# Shaping a minibinder for a methyl-accepting chemotaxis protein

The target, a methyl-accepting chemotaxis protein from Gammaproteobacteria (possibly one domain of it): MTLEDLFDRNYRAQPGTNPIRYNTRFDRYADEVLPAIQEPLLARSEALVYAIATTPDGYVPTHNRAFSQPPVGDPEIDKVKSRSKRLFNDRTGARCGSHERKVLLQTYSRDTGELMHDLSVPIMVGGRHWGGLRLGYRPEP

The starting design, a 63-residue minibinder: MTEEELLQSPRFREMYRLAREALYEEFRSLFMRFVLENPDPGMSPEEFKREYDAWLREQGYIE

Here is the predicted structure of the unmutated complex.
């Protein structure tokens, strides 16, 4: 795999998926290497809900294992349980991977009304901005 | 709680520390291994390490 493969931003839609999933040339590499970083990080605090890498466009190649089920074909289930290889390009999601600040903190409401914090930091590769690391966590009681 | 208060909270500080440690320890090692295993004529391992460490230093993650 080349450095240019790692920076592939040509998101190719997977036909028939809903919500739509995508593929890039770095998906297999991400699937092989990211869980070993993301899962232990997630386990470091019970307040963490997710710990994931994202591209500047909001693409998450490999979500945390609990949210990486293969699609079952039911959009309401897949929306929640099948979150790998999706573009999260709403305002919160797009900023997580595109910013180049030291740190960005965003607060948002889940569908249940529960408040969540999203902390993100840039991921750099050889002086090039690759995306961001997102830590989603519950507020202090 | 205001954004300023959130940035000073113990939980934010803990999460930020975890994120910085992941960038310094895990992602740095991962990308160094990537460069070693996938040679690129435009990027030597030494050049990559220099650029990555410079960025970490600019962010204050390392000295």
């Amino acid at each position: 795999m080349t450095l240019e493969d790692l920076f592939d931003r040509n998101y190719r839609a997977q036909p028939g998926t809903n919500p739509i999933r995508y593929n890039t040339r770095f998906d297999r590499y991400a699937d092989e290497v990211l869980p070993a970083i993301q899962e232990p990080l997630l386990a470091r605090s019970e307040a963490l809900v997710y710990a994931i890498a994202t591209t500047p466009d909001g693409y998450v190649p490999t979500h945390n294992r609990a949210f990486s089920q293969p699609p079952v074909g039911d959009p309401e289930i897949d929306k929640v349980k099948s979150r790998s290889k999706r573009l999260f390009n709403d305002r919160t999601g797009a900023r997580c991977g595109s910013h180049e600040r030291k740190v960005l903190l965003q607060t948002y409401s889940r569908d249940t009304g529960e408040l969540m914090h999203d902390l993100s930091v840039p991921i750099m590769v050889g002086g090039r901005h690759w995306g961001g690391l997102r830590l989603g966590y519950r507020p202090e009681p | 709680m205001t954004e300023e208060e959130l940035l000073q909270s113990p939980r934010f500080r803990e999460m930020y520390r975890l994120a910085r440690e992941a960038l310094y320890e895990e992602f740095r090692s991962l990308f160094m291994r990537f460069v070693l295993e996938n040679p690129d004529p435009g990027m030597s391992p030494e050049e990559f390490k220099r650029e990555y460490d410079a960025w970490l230093r600019e962010q204050g993650y390392i000295e």

The site is largely hydrophobic. The target's strands present L105, L119, V121, I123, M124 and L133, next to a helical surface carrying V33, L34 and I37. Charged target residues, including R44, K102 and E140, also line the site.

The binder meets this surface mostly through its long second helix, with help from helices 1 and 3. Each candidate below mutates the best design so far and is compared with it. All structures and outcomes are computed predictions, not assay results.

## F34→Y, M43→L and Q59→R

The F34→Y, M43→L and Q59→R variant is predicted to be far less able to bind the target. In helix 2, F34 nestles among target M1, L3, L6 and Y29, whereas tyrosine keeps only L3, perhaps because its hydroxyl suits this greasy corner poorly. The other mutations give up a contact with target G126 and a backbone hydrogen bond to target K102, and binder F27 loses much of its packing too. The blame cannot be assigned to any one mutation, and none is kept.

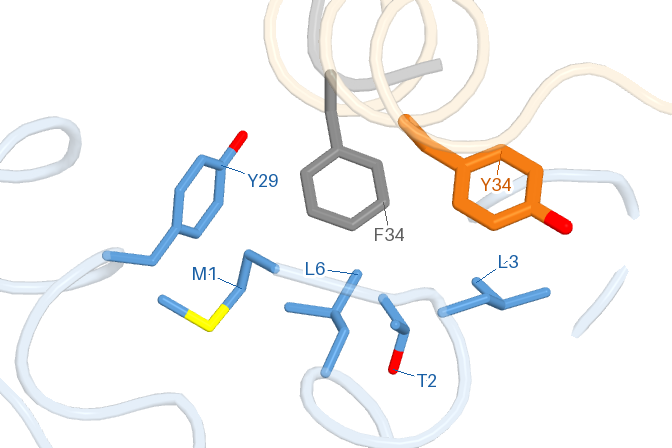
F34→Y near target M1, L3, L6 and Y29, with the old side chain gray, the new one orange and target residues blue. Only one of the repeated predictions is pictured each time, with dashes for its possible hydrogen bonds; the text follows the consensus of the predictions, so the two can differ.

## F12→M, F27→W and L30→P

Here is the prediction for F12→M, F27→W and L30→P: binding is sharply down. Originally, F12 rests on target V103, L105 and L119, F27 on target L34, I37, I123 and L133, and L30 on target V33 and I37. The mutant cannot be placed reliably, so its contacts are unknown. Proline may disrupt helix 2, and tryptophan may crowd the interface. The starting design stays.

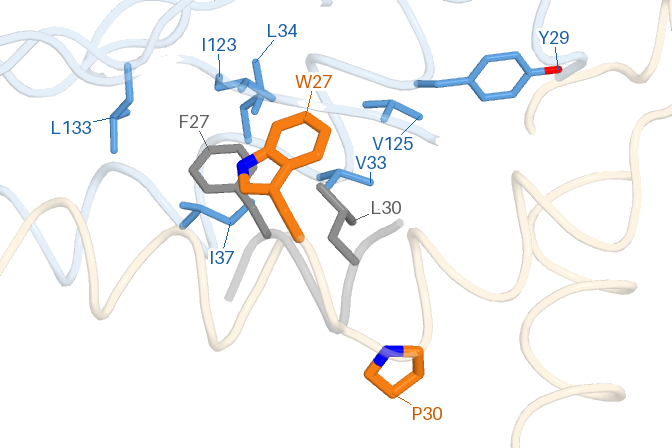
F27→W and L30→P beside target V33, L34, I37, I123 and L133.

## L6→I

Should binder L6→I be made, recognition of the target is expected to continue about unaltered. Isoleucine touches target L105 and H117 just as leucine does, suggesting that this helix 1 position accepts either shape. A new contact between binder F31 and the target's own L6 brings no clear benefit, and the mutation is not adopted.

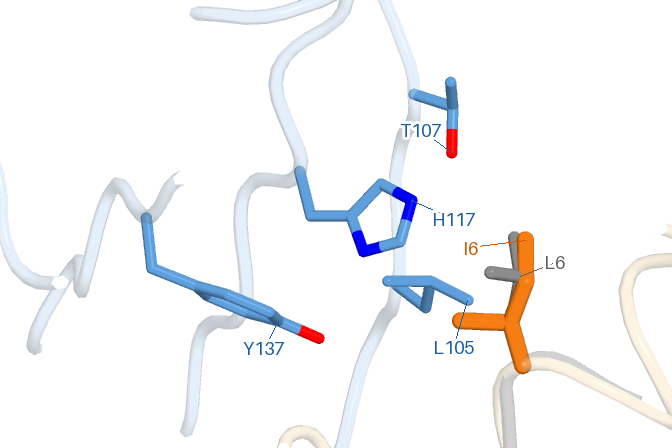
Binder L6→I beside target L105, T107, H117 and Y137.

## L7→E, L30→I and F31→H

Computed for L7→E, L30→I and F31→H: much weaker binding. Glutamate only grazes target L105, which L7 sits firmly against, while I30 preserves the contacts with target V33 and I37. H31 keeps target V125 but trades packing on I123 for a hydrogen bond to the backbone of M124. Binder W55 and Y61 lose contacts as well. Polar side chains on hydrophobic patches are a plausible cause, and the set is dropped.

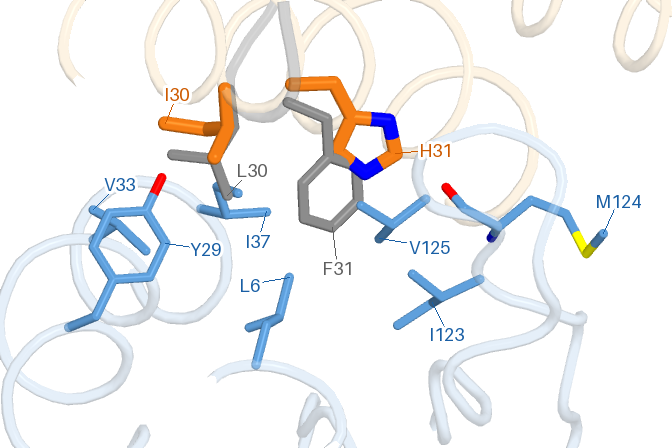
L30→I and F31→H near target V33, I37, I123, M124 and V125.

## A22→R, F27→I and Y61→Q

Together, A22→R, F27→I and Y61→Q are predicted to leave the binder far less able to bind. They put a long, charged side chain where alanine brushes target L41 and L133, remove the F27 ring, and replace a tyrosine that hydrogen-bonds to the backbone of target K102. No dependable model of the complex emerges to show which matters most, and none goes forward.

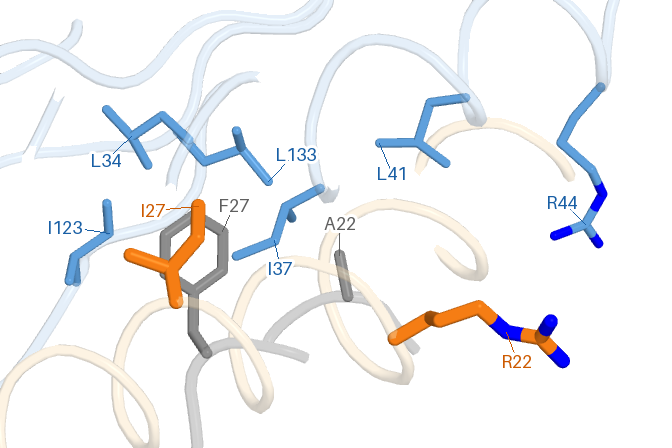
F27→I and A22→R among target L34, I37, L41, R44, I123 and L133.

## R11→M

For R11→M, the computed call is that binding is essentially flat. Methionine, early in helix 2, still lies against target A47, Y137 and E140, and its backbone still hydrogen-bonds to E140. Arginine's hydrogen bonds to the backbone of target R138 and P139 disappear, as does its packing on P139. Those interactions seem to add little overall, possibly because water can satisfy the same polar groups. R11 stays.

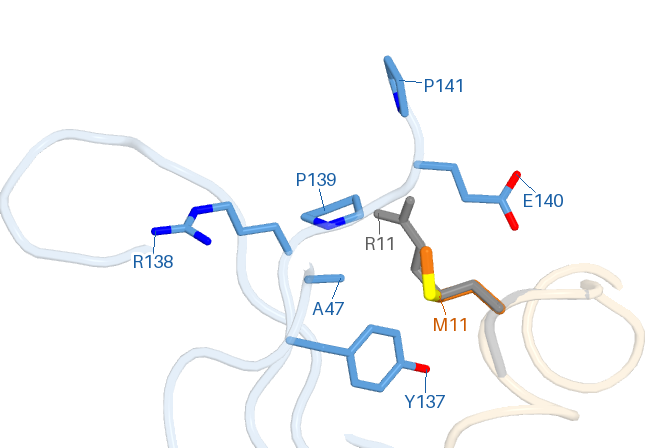
R11→M beside target A47, Y137, R138, P139 and E140.

## L23→M

With L23→M, recognition of the target is expected to improve. From the middle of helix 2, leucine reaches only target V121, while methionine also reaches I123 and L133. Its longer, flexible side chain probably fills this hydrophobic space over the strands more completely. This candidate becomes the best design so far.

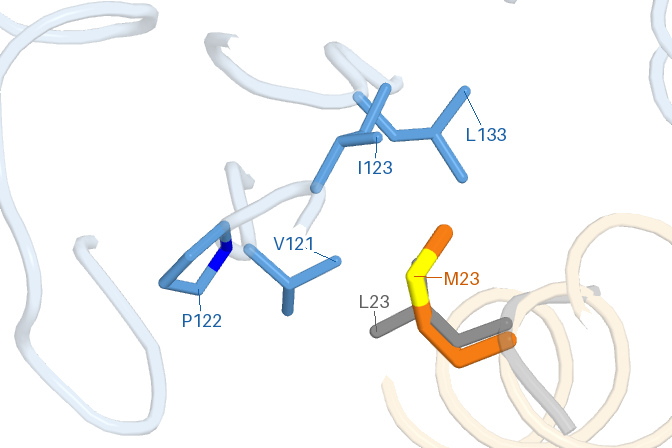
L23→M against target V121, P122, I123 and L133.

## L7→I, M23→S and Y61→D

Much weaker binding is computed for L7→I, M23→S and Y61→D. Serine hydrogen-bonds to the backbone of target P122 but surrenders methionine's hydrophobic packing. I7 scarcely reaches target L105, and D61 loses the bond to target K102. The salt bridge from binder E21 to target R44 also goes. Lost packing likely contributes, although the effects cannot be separated. The L23→M design stands.

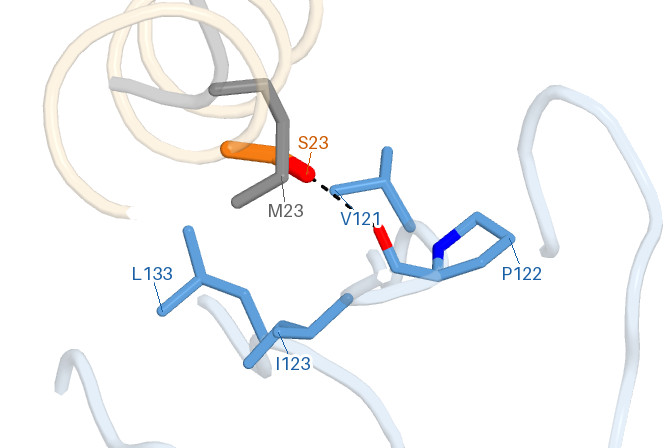
M23→S against target V121, P122, I123 and L133.

## A22→G, F27→N and E58→M

The A22→G, F27→N and E58→M variant is modelled as far less able to bind. A22 and E58 make only glancing contact with the target, but F27 spans its helical and strand surfaces. Asparagine is a polar substitute for that ring, and glycine may loosen helix 2. With no trustworthy bound structure, both explanations are guesses. The candidate is set aside.

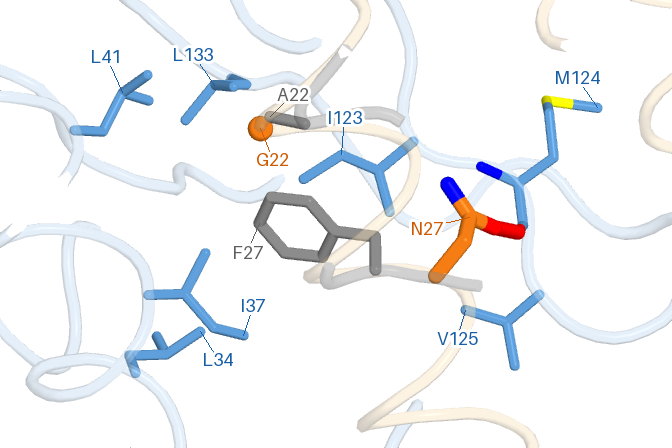
F27→N and A22→G near target L34, I37, L41, I123 and L133.

## W55→M

The prediction for W55→M is that binding is steeply down. From helix 3, tryptophan covers target P122 and M124, while methionine touches only M124. Made alone, this mutation shows that the position matters, probably because the broad ring covers a surface that a slim hydrophobic chain cannot. W55 is retained.

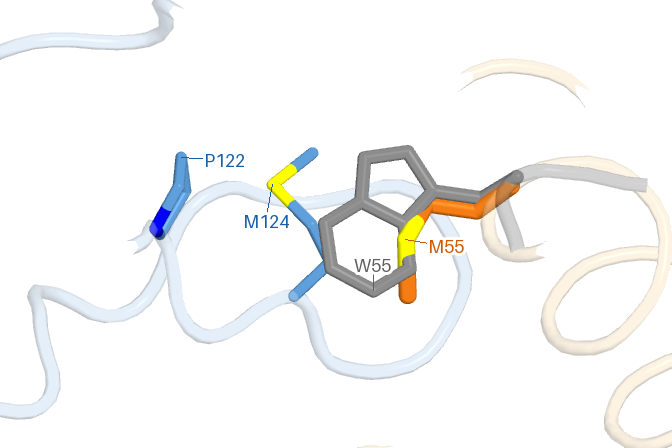
W55→M over target P122 and M124.

## Y16→L, E26→G and W55→Y

Should Y16→L, E26→G and W55→Y be made, predicted recognition deteriorates greatly. Position 16 keeps target V103 but swaps V121 for L119. Glycine all but loses the contact of E26 with target I37, and may destabilize helix 2. Y55 stays on target M124 and hydrogen-bonds to the backbone of P122 instead of packing against that residue. Binder M23 also slips off target L133. These losses may add up, and the mutations are discarded.

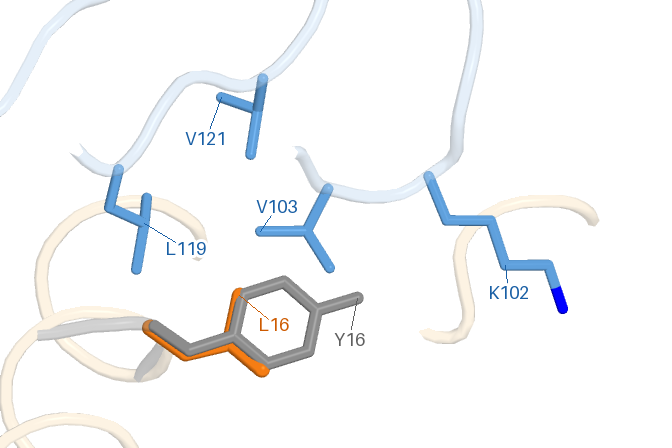
Y16→L near target K102, V103, L119 and V121.

## Y16→L, N38→F and W55→Y

Computed for Y16→L, N38→F and W55→Y: far weaker binding. Here L16 touches only target V103, and Y55 hardly meets target M124. In the loop after helix 2, F38 gains target Y29 but forfeits asparagine's hydrogen bond to the backbone of target M1. Binder Y61 loses its bond to target K102. Given the W55→M result, the missing tryptophan is a reasonable suspect. Nothing is carried forward.

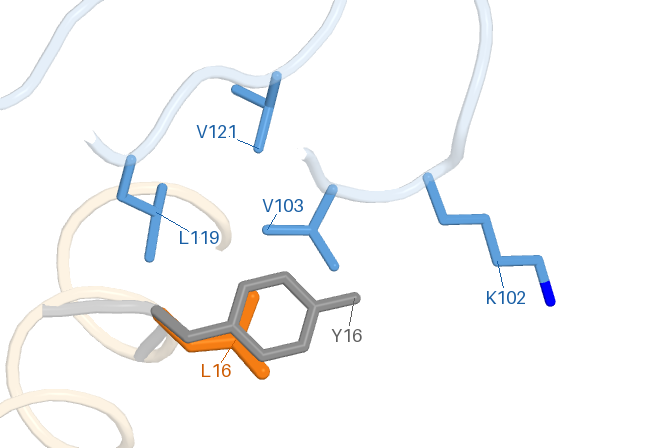
Y16→L with target K102, V103, L119 and V121 around it.

## F27→Y, L30→I and N38→G

The combination of F27→Y, L30→I and N38→G is expected to leave the binder much less able to bind. Tyrosine brings a hydroxyl to a position surrounded by target L34, I37, I123 and L133. Isoleucine adds branching near the helix backbone, and glycine removes the side chain that meets target M1. The bound arrangement is too uncertain for contacts to explain the result, and the best design so far is unchanged.

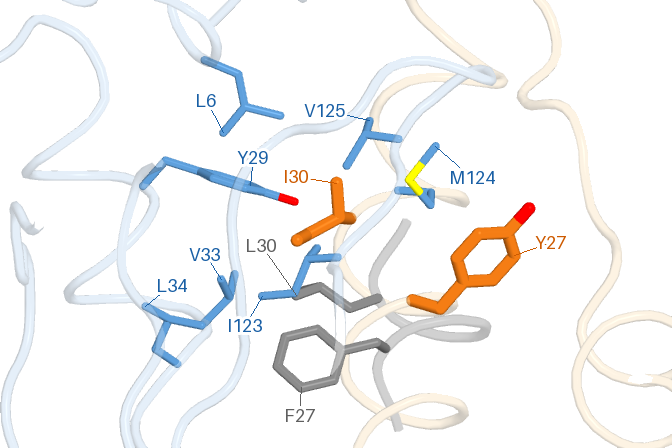
L30→I and F27→Y near target Y29, V33, L34, I123 and V125.

## W55→H

Here is the computed call for W55→H: binding is down. Histidine holds on to target M124 but loses P122, and binder M23 loses target L133. The setback is milder than with methionine, so a small ring may stand in for part of tryptophan's flat surface. W55 again stays.

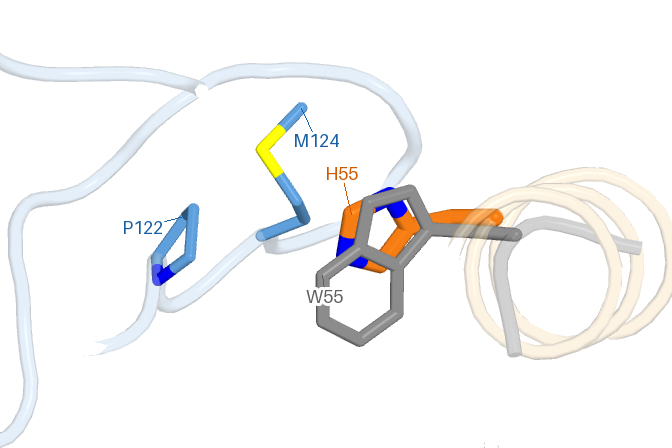
W55→H over target P122 and M124.

## S9→T, P41→D and Q59→M

If S9→T, P41→D and Q59→M are made, recognition is predicted to improve. T9, in a loop, settles against target E140, which serine only skims. D41, in another loop, meets target T2 and L3 and hydrogen-bonds to the L3 backbone, where proline has no lasting contact. In helix 3, M59 keeps glutamine's contact with target K102 and adds P122.

Elsewhere, binder E14 gains a hydrogen bond to target S45, and binder Y61 gains packing on target K102 and V121. Binder Y16, M23 and F48 lose target V121, I123 and V125, respectively. A better fit at the edges may outweigh those losses, though no single mutation can take the credit. All three join the best design so far.

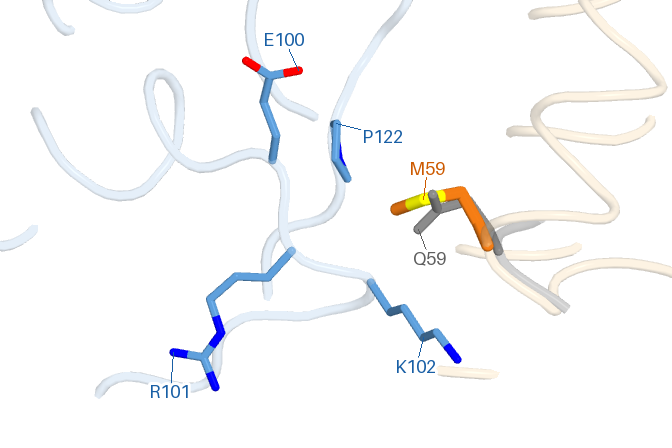
Q59→M near target E100, R101, K102 and P122.

## M15→Q, A22→L and F27→Y

Binding is computed to be much weaker with M15→Q, A22→L and F27→Y. Glutamine puts a polar amide where M15 lies on target L48 and Y137, leucine may crowd target L41 and L133, and tyrosine again adds a hydroxyl at position 27. These remain possibilities, since the mutant has no reliable placement on the target. The mutations are not kept.

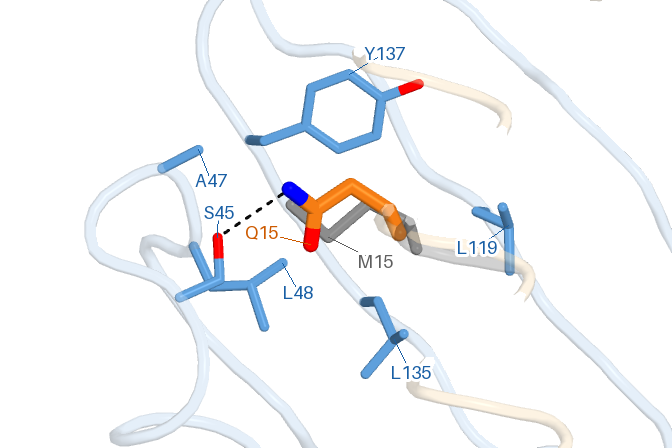
M15→Q among target S45, A47, L48, L119, L135 and Y137.

## The final design

The best design overall carries S9→T, L23→M, P41→D and Q59→M: MTEEELLQTPRFREMYRLAREAMYEEFRSLFMRFVLENPDDGMSPEEFKREYDAWLREMGYIE

It is predicted to bind far better than the starting design, and its interface is modelled with confidence.

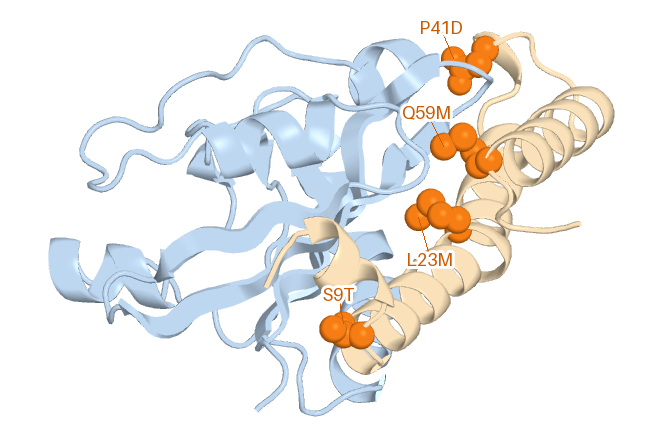
The final complex, with the target pale blue, the binder pale orange and the side chains that differ from the start as orange spheres.

## What this target wants

The predictions favor a long hydrophobic face on binder helix 2, built from F12, M15, M23, F27, L30, F31 and F34. Methionine is preferred to leucine at 23, apparently for its reach toward target L133. Phenylalanine looks safest at 27: every candidate replacing it loses a reliable binding arrangement, although each carries other mutations too. On helix 3, position 55 favors tryptophan's broad ring over target P122 and M124.

The edges appear more forgiving. Binder position 6 accepts isoleucine and position 11 accepts methionine, while T9, D41 and M59 are favored as a group, adding packing and a hydrogen bond to the target's backbone.

The predictions argue against shrinking W55 and, less directly, against polar side chains on the hydrophobic face or proline and glycine within helix 2. Candidates that trade hydrophobic packing on the target's strands for a backbone hydrogen bond are all predicted to bind much more weakly, so preserve that packing first and look for polar contacts around it.